# Nanobody substitutions against a bacterial CheX-like protein

Target, a bacterial chemotaxis phosphatase CheX-like domain-containing protein: MKMELIQPFINAADAVFAEALQAPTKIVDLTMDEETYRRKGVAAHILIKGEIEGRVILDLAPDVAMKVASHLAGAEVPESDQVVRETVCELANMVIGNSVTLLNDQGFRFKVFPPEVHMNEQGLAGSVDTEAMVMCIETPCGPAYLNLALHYLRRRRRERDATPVAE

Starting nanobody (VHH): QVQLVESGGGLVQAGGSLRLSCAASGSISSYKMIGWYRQAPGKQRELVAAILSSDKITYADSVKGRFTLSRDNAKNTVYLQMNSLKPEDTAVYYCNVWDYESYWGQGTQVTVSS

Computed backbone of the complex, before any changes:
Amino acid sequence: MKMELIQPFINAADAVFAEALQAPTKIVDLTMDEETYRRKGVAAHILIKGEIEGRVILDLAPDVAMKVASHLAGAEVPESDQVVRETVCELANMVIGNSVTLLNDQGFRFKVFPPEVHMNEQGLAGSVDTEAMVMCIETPCGPAYLNLALHYLRRRRRERDATPVAE
Amino acid sequence: QVQLVESGGGLVQAGGSLRLSCAASGSISSYKMIGWYRQAPGKQRELVAAILSSDKITYADSVKGRFTLSRDNAKNTVYLQMNSLKPEDTAVYYCNVWDYESYWGQGTQVTVSS
């Protein structure tokens, strides 16, 4: 697992939820999935291509997504698929924005595609990426899942091989 | 900044045991992740075991059932009990704490001879 690729997205996701919900968050689970991820509900899939490539999935159970959407709207959003979809998409864009800034500062060149949002417990269930990591962040609205599968392209290998040992 | 000092590495025969310790200069009870990584010569640094902020512990598949991670918050120390050691476990072992930034120790060498 390449922590220097993963950490910006973990930091961004944790910070985005803490800021959005104005409350602390906790990491409650971390799984090194080898092959298959089962989507929990409303999921934003973010494709990344370039010197870093792979994808990021931000995934919320439907009731969690509705609670987050209601909190951000300042009003109940009990059933609208459009508002819930837009909320998860916007959260994913915020995670991308924070992560891209950190990775660009390290000199990586890549493109991030707009999030694709899926609205059921299926769809991306067949994430077949090896070396995927699934992290669960507990929020006041319930758990949020971050599924990361990222790797370097070969031509940048020397700059991505190791985290500094000591400072 | 938090300072981390690893200890407990050494040379051991296959099937043996070692206990690694990581002493932190400050409280470790509130970090998002605390754990151990290892790096063998010519390989990437890999996660071995981590304690999450929920107190759940996760292990790499290669060490499950053989290694046990624990901590003592009163002593600001994290322990890795390594049993049934194999030559493949030979690496420099690093302690890490993470709370938006990563802090690493200098590492301790573990060498497992056949």
């Amino acid at each position: 697992m390449k922590m220097e690729l993963i950490q910006p997205f973990i930091n961004a996701a944790d910070a985005v939820f803490a800021e959005a919900l104005q409350a602390p968050t906790k990491i409650v689970d971390l799984t090194m999935d080898e092959e298959t991820y089962r989507r929990k509900g409303v999921a934003a899939h973010i494709l990344i291509k370039g010197e870093i490539e792979g994808r990021v999935i931000l995934d919320l159970a439907p009731d969690v997504a509705m609670k987050v959407a209601s909190h951000l709207a300042g009003a109940e959003v009990p059933e609208s698929d459009q508002v819930v979809r837009e909320t998860v998409c916007e959260l994913a864009n915020m995670v991308i924005g924070n992560s891209v800034t950190l990775l660009n500062d390290q000199g990586f060149r890549f493109k991030v595609f707009p999030p694709e949002v899926h609205m059921n417990e299926q769809g991306l269930a067949g994430s077949v990426d090896t070396e995927a990591m699934v992290m669960c962040i507990e929020t006041p609205c319930g758990p949020a899942y971050l599924n990361l599968a990222l790797h370097y392209l070969r031509r940048r290998r020397r700059e991505r091989d190791a985290t500094p040992v000591a400072e | 900044q938090v300072q981390l000092v690893e200890s407990g590495g050494g040379l051991v025969q296959a099937g043996g045991s070692l206990r690694l310790s990581c002493a932190a200069s400050g409280s470790i009870s509130s970090y998002k992740m605390i754990g151990w990584y290892r790096q063998a010569p010519g390989k990437q640094r890999e996660l071995v075991a981590a304690i999450l902020s929920s107190d759940k512990i996760t292990y790499a598949d290669s060490v499950k059932g053989r290694f046990t991670l624990s901590r003592d918050n009163a002593k600001n120390t994290v322990y890795l009990q390594m049993n049934s050691l194999k030559p493949e476990d030979t690496a420099v072992y690093y302690c890490n704490v993470w709370d938006y930034e990563s802090y690493w120790g200098q590492g301790t060498q573990v060498t497992v001879s056949s």

The modelled site on the target had a helical part, including Met3, Gln7, Ile10, Asn11 and Asp14, and a strand running from Lys26 to Met32, flanked by loop residues Thr25 and Asp33. Residues are numbered sequentially along each chain, without an antibody numbering scheme.

All structures and binding outcomes here came from computational prediction, and none was measured. Each variant was made from and compared with the parent, meaning the best design up to that point. The starting nanobody could not be placed reliably on the target.

## CDR1, CDR3 and the target helix

The affinity of the K32G variant was predicted to come out behind that of the parent. Glycine removed a long, positively charged side chain from CDR1. Neither design settled into a dependable pose, so contacts could not explain the difference. Lys32 was kept.

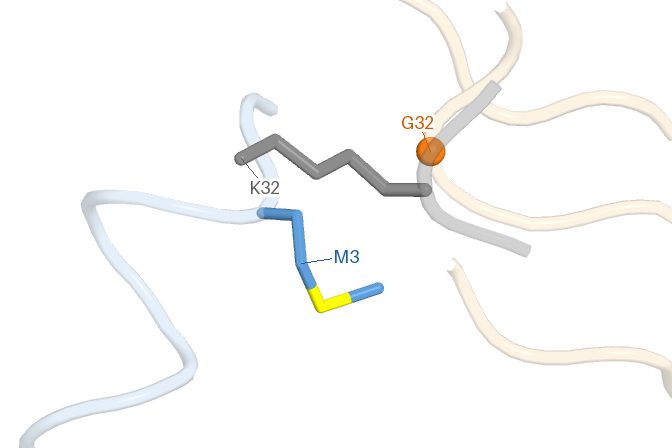
K32G near target Met3, with the old binder laid onto the new pose, the old side chain in gray, the new one in orange and target residues in blue. Throughout, dashed lines are the polar contacts of just the one model drawn; the text goes by what most predictions agree on, which may be fewer bonds.

S102Q brought a predicted gain in complex formation. The nanobody now had a defined pose, in which Gln102 of CDR3 lay against target Gln7 and hydrogen bonded to it. Glutamine reaches farther than serine and can both donate and accept hydrogen bonds, which probably suited this polar spot on the helix. This variant became the parent.

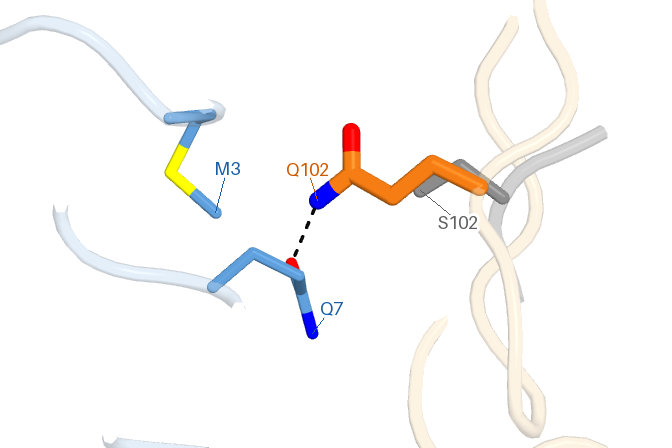
S102Q with target Met3 and Gln7.

With W98F, D99L and Q102D made together, the parent remained by far the better predicted binder. In the parent, Trp98 had rested against target Gln7, Ile10, Asn11 and Ile27 and hydrogen bonded to Asn11, Gln102 had engaged target Gln7, and Asp99 had made no lasting contact. The variant lost its defined pose. Both contacting side chains had changed, but the loss could not be assigned to any one of the three substitutions.

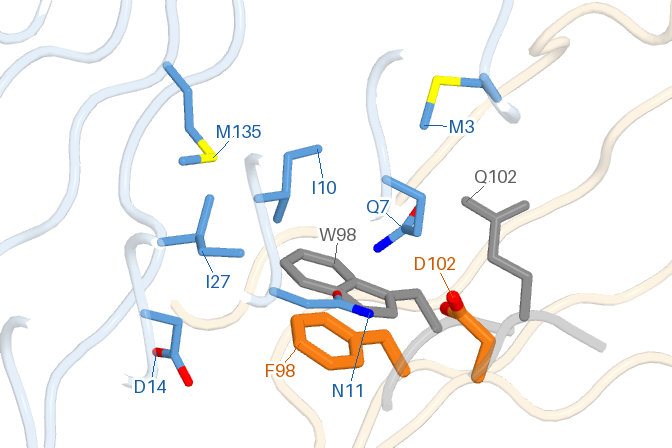
W98F and Q102D with the surrounding target residues, including Gln7, Ile10, Asn11 and Ile27.

## The loops along the strand and helix

In the computational screen, L52V was predicted to weaken binding. Leu52 of CDR2 had lain along the target strand, touching Ile27, Asp29 and Leu30. With the shorter valine, the pose became uncertain, so this parent may have depended on those contacts to hold its position. Leucine stayed.

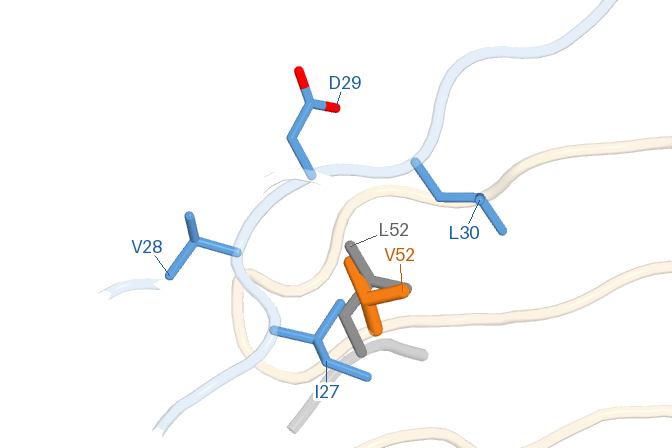
L52V with target Ile27 through Leu30.

Modelled binding strength for M33I seemed lower than for the parent. Met33 of CDR1 had only grazed target Leu30, yet the variant had no reliable pose. So light a contact hardly explained the result, although a stiffer, β-branched side chain might have altered the loop. Methionine was retained.

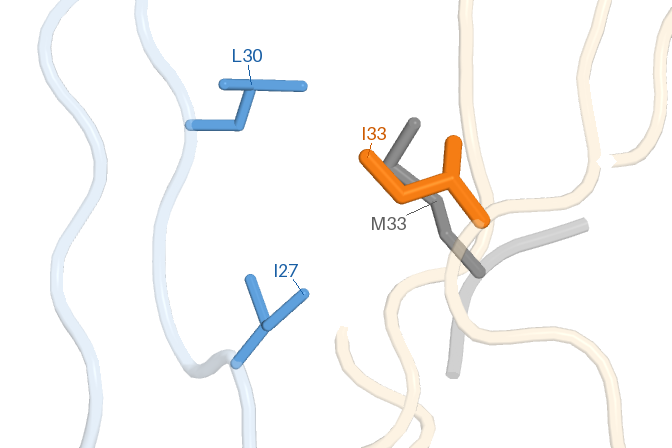
M33I with target Ile27 and Leu30.

Y100S improved predicted binding to the target. Tyr100 of CDR3 had hydrogen bonded to target Asn11 through its backbone, whereas Ser100 made no persistent contact. The contacts did not account for the gain, though they suggested that the aromatic ring had been dispensable. Ser100 was carried forward.

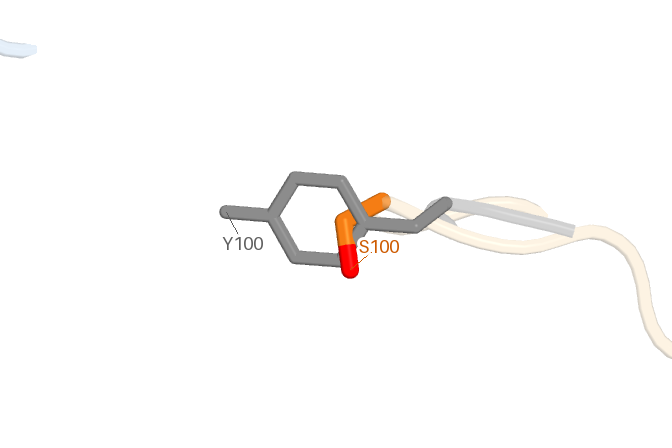
Y100S, with no target residue close enough to be drawn.

The W98F variant came out behind this new parent in predicted affinity. Phe98 touched the same target residues as Trp98 had (Ile10, Asn11, Asp14 and Ile27) but lacked the indole NH and lost the hydrogen bond to Asn11. Binder Lys32 also lost its hydrogen bonds to target Thr25, and binder Ser54 traded a backbone hydrogen bond with target Ile27 for a bond to the backbone of target Val28. In this background the smaller ring apparently did not make up for those losses, and Trp98 stayed.

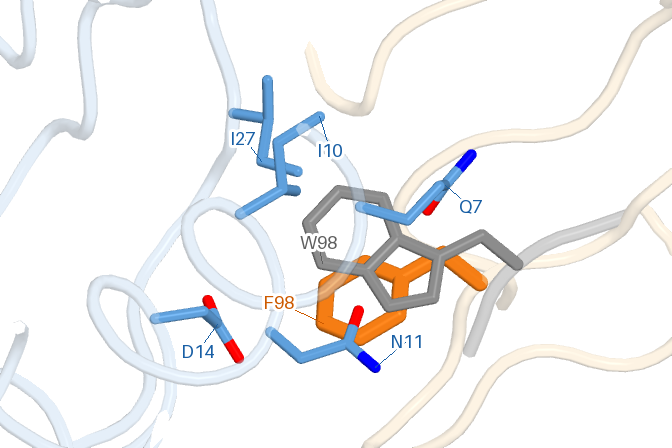
W98F with target Gln7, Ile10, Asn11, Asp14 and Ile27.

## CDR2 and its neighbors on the strand

The combination of L52V, Y59H and N96G gave a predicted gain in complex formation. Val52 kept the contacts of leucine with target Ile27, Asp29 and Leu30 and added Val28. Binder position 59 only brushed target Met32 before and after, and position 96 had no stable contact in either design.

Elsewhere, framework Arg45 gained a backbone-to-backbone hydrogen bond with target Met3, and the backbone of Asp61 bonded to target Asp33. Binder Ser54 moved a hydrogen bond from the backbone of target Ile27 to that of Val28, while binder Lys32 lost its bond to the backbone of target Thr25. The nanobody seemed to have been reseated. L52V alone had fared worse in an earlier parent, and no single substitution could be credited here. All three were carried forward.

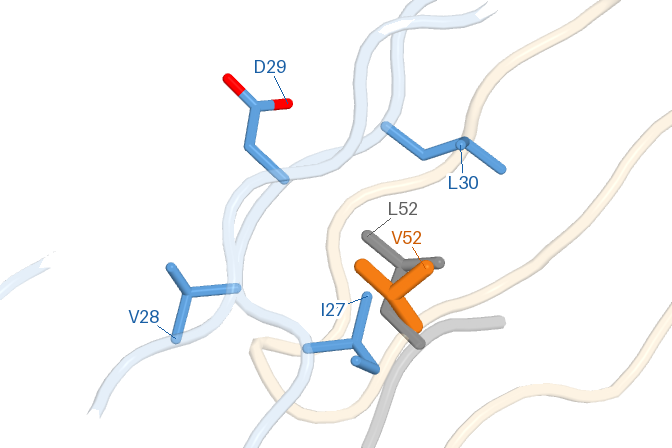
L52V with target strand residues Ile27, Val28, Asp29 and Leu30.

When M33I was made in this background, the parent was again the better predicted binder. Ile33 touched target Ile27 in place of the faint contact between methionine and target Leu30. Binder Lys32 also reached target Ile27 and regained its bond to the Thr25 backbone. These added contacts did not explain the poorer outcome, and Met33 stayed.

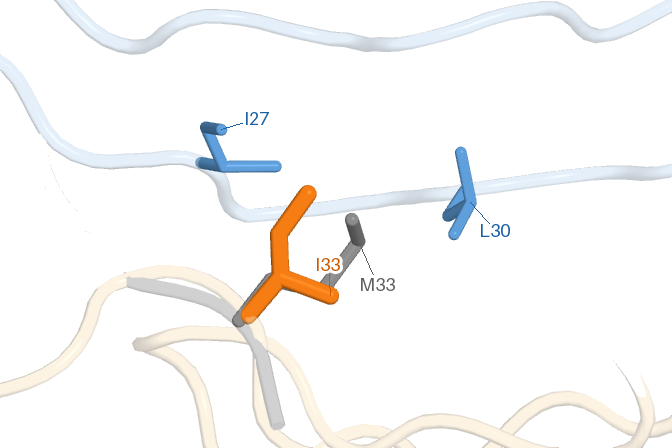
M33I beside target Ile27 and Leu30.

A50Y was predicted to weaken binding sharply. Ala50 of CDR2 had only skimmed target Leu30, whereas tyrosine pressed against it and the pose shifted. Binder Tyr37, Trp98 and Gln102 formed new hydrogen bonds to target Gln7, Asp14 and Asn11, respectively. However, binder Gln44, Val52 and Thr58 lost their respective contacts with target Lys2, Asp29 and Leu30. The ring was probably too large for the space and pushed CDR2 out of position. Alanine was kept.

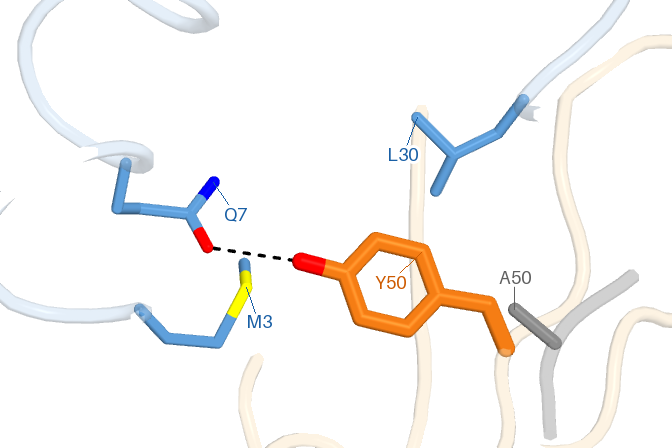
A50Y with target Met3, Gln7 and Leu30.

## Position 98 between helix and strand

Modelled binding strength for W98F, now made in the parent carrying Val52, His59 and Gly96, seemed higher than for that parent. Trp98 had touched target Ile10, Asp14 and Ile27 and hydrogen bonded to Asn11. Phe98 gave up the bond but lay against all of these residues. This time binder Lys32 gained a hydrogen bond to the target Thr25 backbone and a contact with Ile27, and binder Gln102 regained its bond to target Gln7.

The same substitution had lost ground earlier, so its effect depended on the background. The smaller ring may have let neighboring residues settle better in the reseated interface. This variant became the parent.

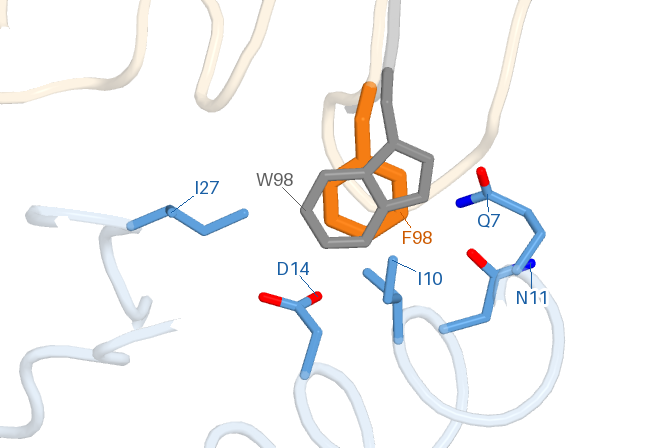
W98F among target Gln7, Ile10, Asn11, Asp14 and Ile27.

F98L greatly impaired predicted binding. Where phenylalanine had sat firmly against target Ile10, Asn11, Asp14 and Ile27, leucine made only marginal contact with Ile10, Asn11 and Ile27. Hydrophobicity alone appeared insufficient, and a broad, flat ring was probably needed to span helix and strand. Phe98 was retained.

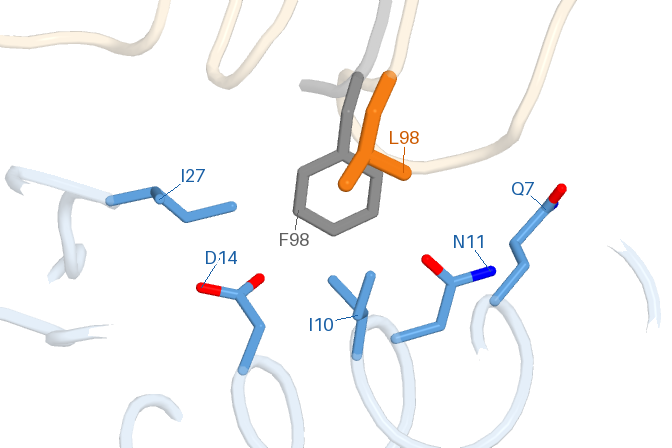
F98L with target Gln7, Ile10, Asn11, Asp14 and Ile27.

## CDR2 from target Lys26 to Asp33

The predicted affinity of V52T fell behind that of the parent. Val52 had contacted target Ile27, Val28 and Leu30, and threonine touched Asp29 in place of Leu30. Binder Lys56 lost its salt bridge to target Asp29, Ser53 its contact with target Lys26, and Lys32 its bond to the target Thr25 backbone. Binder Asp61 also came close to the like-charged target Glu34. Threonine has nearly the shape of valine, so its hydroxyl was probably a poor match for this hydrophobic stretch. Valine stayed.

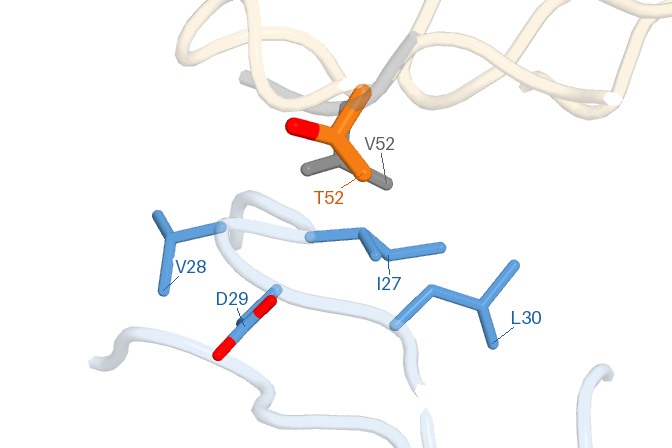
V52T with target Ile27 through Leu30.

S54M meant a predicted loss in complex formation. Ser54 had nestled against target Val28 and hydrogen bonded to its backbone, while methionine found no consistent partner. The binder's Ser53 lost its contact with target Lys26, and its Lys32 lost the bond to the target Thr25 backbone. A small hydroxyl-bearing side chain seemed better suited to the exposed strand backbone, and serine was kept.

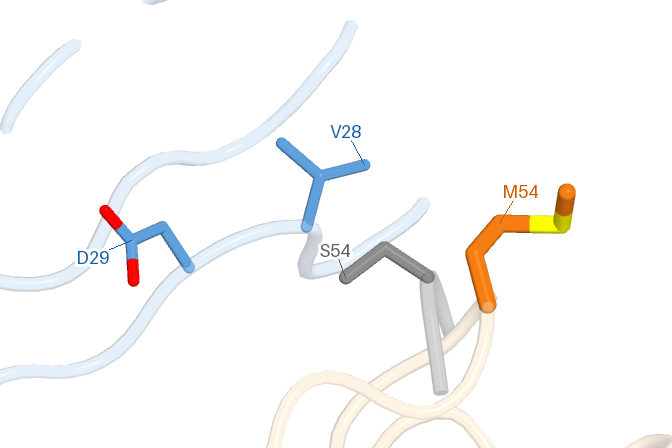
S54M with target Val28 and Asp29.

With T58F, the parent was roughly matched as a predicted binder. Thr58 had rested on target Leu30 and Met32, and phenylalanine added Thr31. In exchange, binder Leu47 and Ala60 came away from target Met32, and Val52 from target Leu30. The ring appeared to gain contact at its neighbors' expense, and the parent was unchanged.

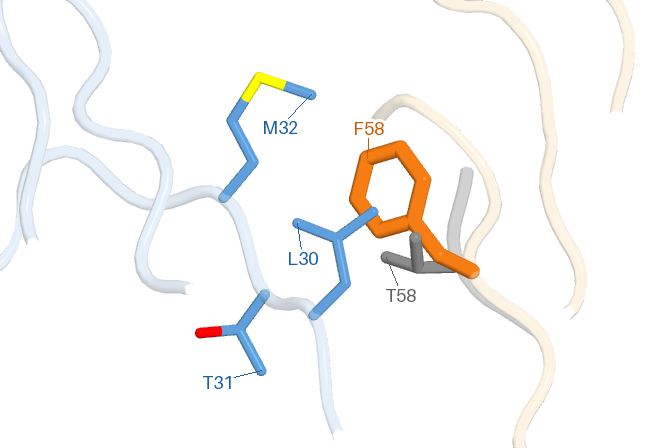
T58F with target Leu30, Thr31 and Met32.

In the screen, T58I was predicted to weaken binding greatly. Isoleucine kept the contact with target Leu30 but not with Met32. Binder Val52 lost target Leu30, Ala60 lost target Met32, and the Asp61 backbone lost its hydrogen bond to target Asp33. Unlike phenylalanine, it seemed to disturb its neighbors without offering anything in return. It was not adopted.

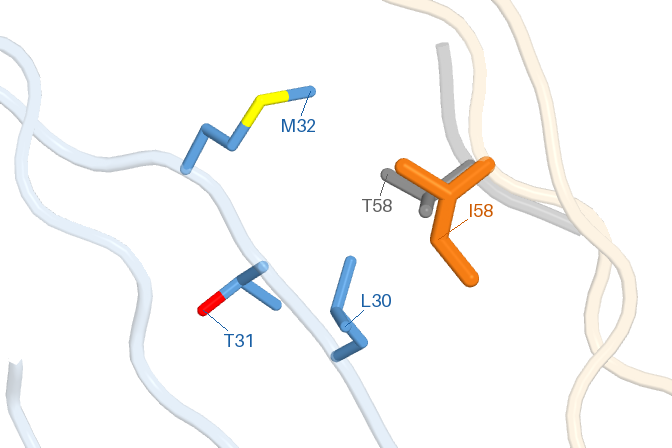
T58I with target Leu30, Thr31 and Met32.

Modelled binding strength for T58W seemed lower than for the parent. Tryptophan touched target Leu30 and Met32, as threonine had, but binder Leu47 and Ala60 lost Met32, and Asp61 lost its bond to target Asp33. Of the replacements at position 58, only phenylalanine had preserved that bond, which may partly explain why it alone held level. Thr58 stayed.

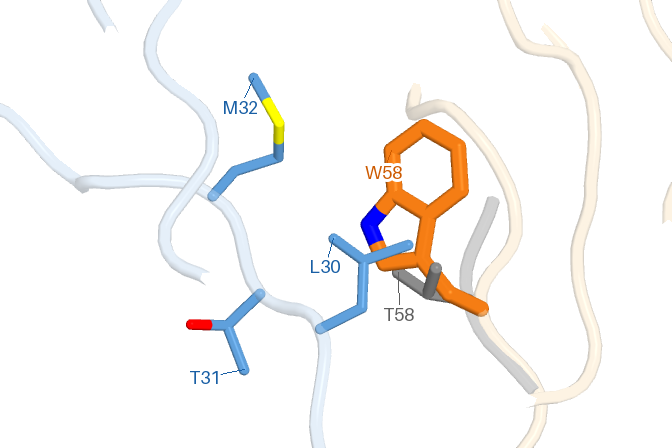
T58W with target Leu30, Thr31 and Met32.

V52I severely impaired predicted binding. Isoleucine kept the contacts of valine with target Ile27, Val28 and Leu30 and added Asp29, while binder Ser53 gained a contact with target Ile27. The only loss was the bond from binder Lys32 to the target Thr25 backbone, which had come and gone in both better and worse variants. The contacts did not explain so large a drop, although the extra carbon may have crowded a close fit. Valine was kept.

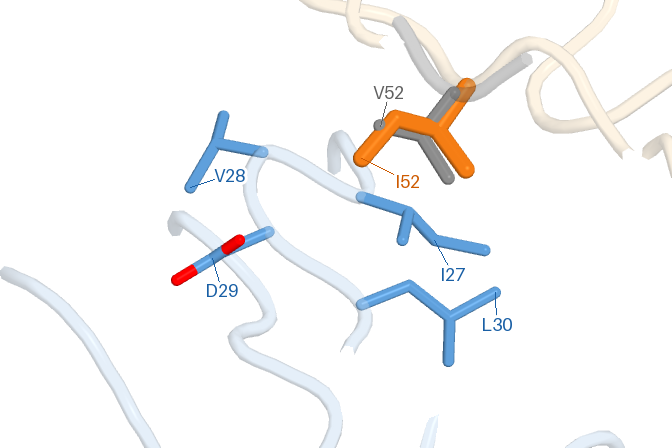
V52I with target Ile27 through Leu30.

## The resulting interface

The best design carried L52V, Y59H, N96G, W98F, Y100S and S102Q. It had a confidently modelled interface and was predicted to bind far better than the starting nanobody.

Its sequence was: QVQLVESGGGLVQAGGSLRLSCAASGSISSYKMIGWYRQAPGKQRELVAAIVSSDKITHADSVKGRFTLSRDNAKNTVYLQMNSLKPEDTAVYYCGVFDSEQYWGQGTQVTVSS

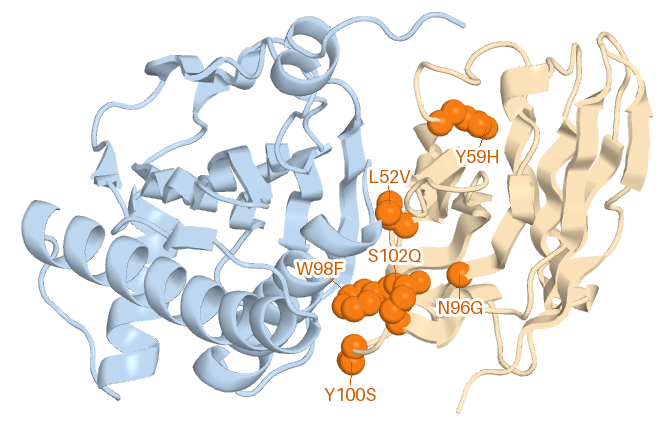
The whole final complex, with the target in pale blue, the binder in pale orange and side chains that differ from the start as orange spheres.

## What the predictions favored

On the helical side, the predictions favored an aromatic ring at binder position 98, bridging target Ile10, Asn11, Asp14 and Ile27. Phenylalanine was preferred in the later background and tryptophan in the earlier one. Glutamine at 102 suited target Gln7. Binder Lys32 formed a salt bridge with target Asp14 and hydrogen bonds to Thr25.

Along the strand, they favored compact CDR2 side chains: alanine at 50, valine at 52 once His59 and Gly96 accompanied it, serine at 54 for the target Val28 backbone, and threonine at 58, where phenylalanine was about equal. Binder Ser53 bonded to the target Ile27 backbone and Lys56 paired with target Asp29, though neither was varied. The framework, also unvaried, completed the interface, with Tyr37 and Arg45 at target Met3, Gln44 at target Lys2 and Tyr152, Leu47 and Ala60 at target Met32, and Asp61 at target Asp33.

The predictions went against glycine at 32, isoleucine at 33, tyrosine at 50, threonine or isoleucine at 52, methionine at 54, isoleucine or tryptophan at 58, and leucine at 98. Overall they favored a ring between helix and strand, with small side chains that left CDR2 and the framework close against the target.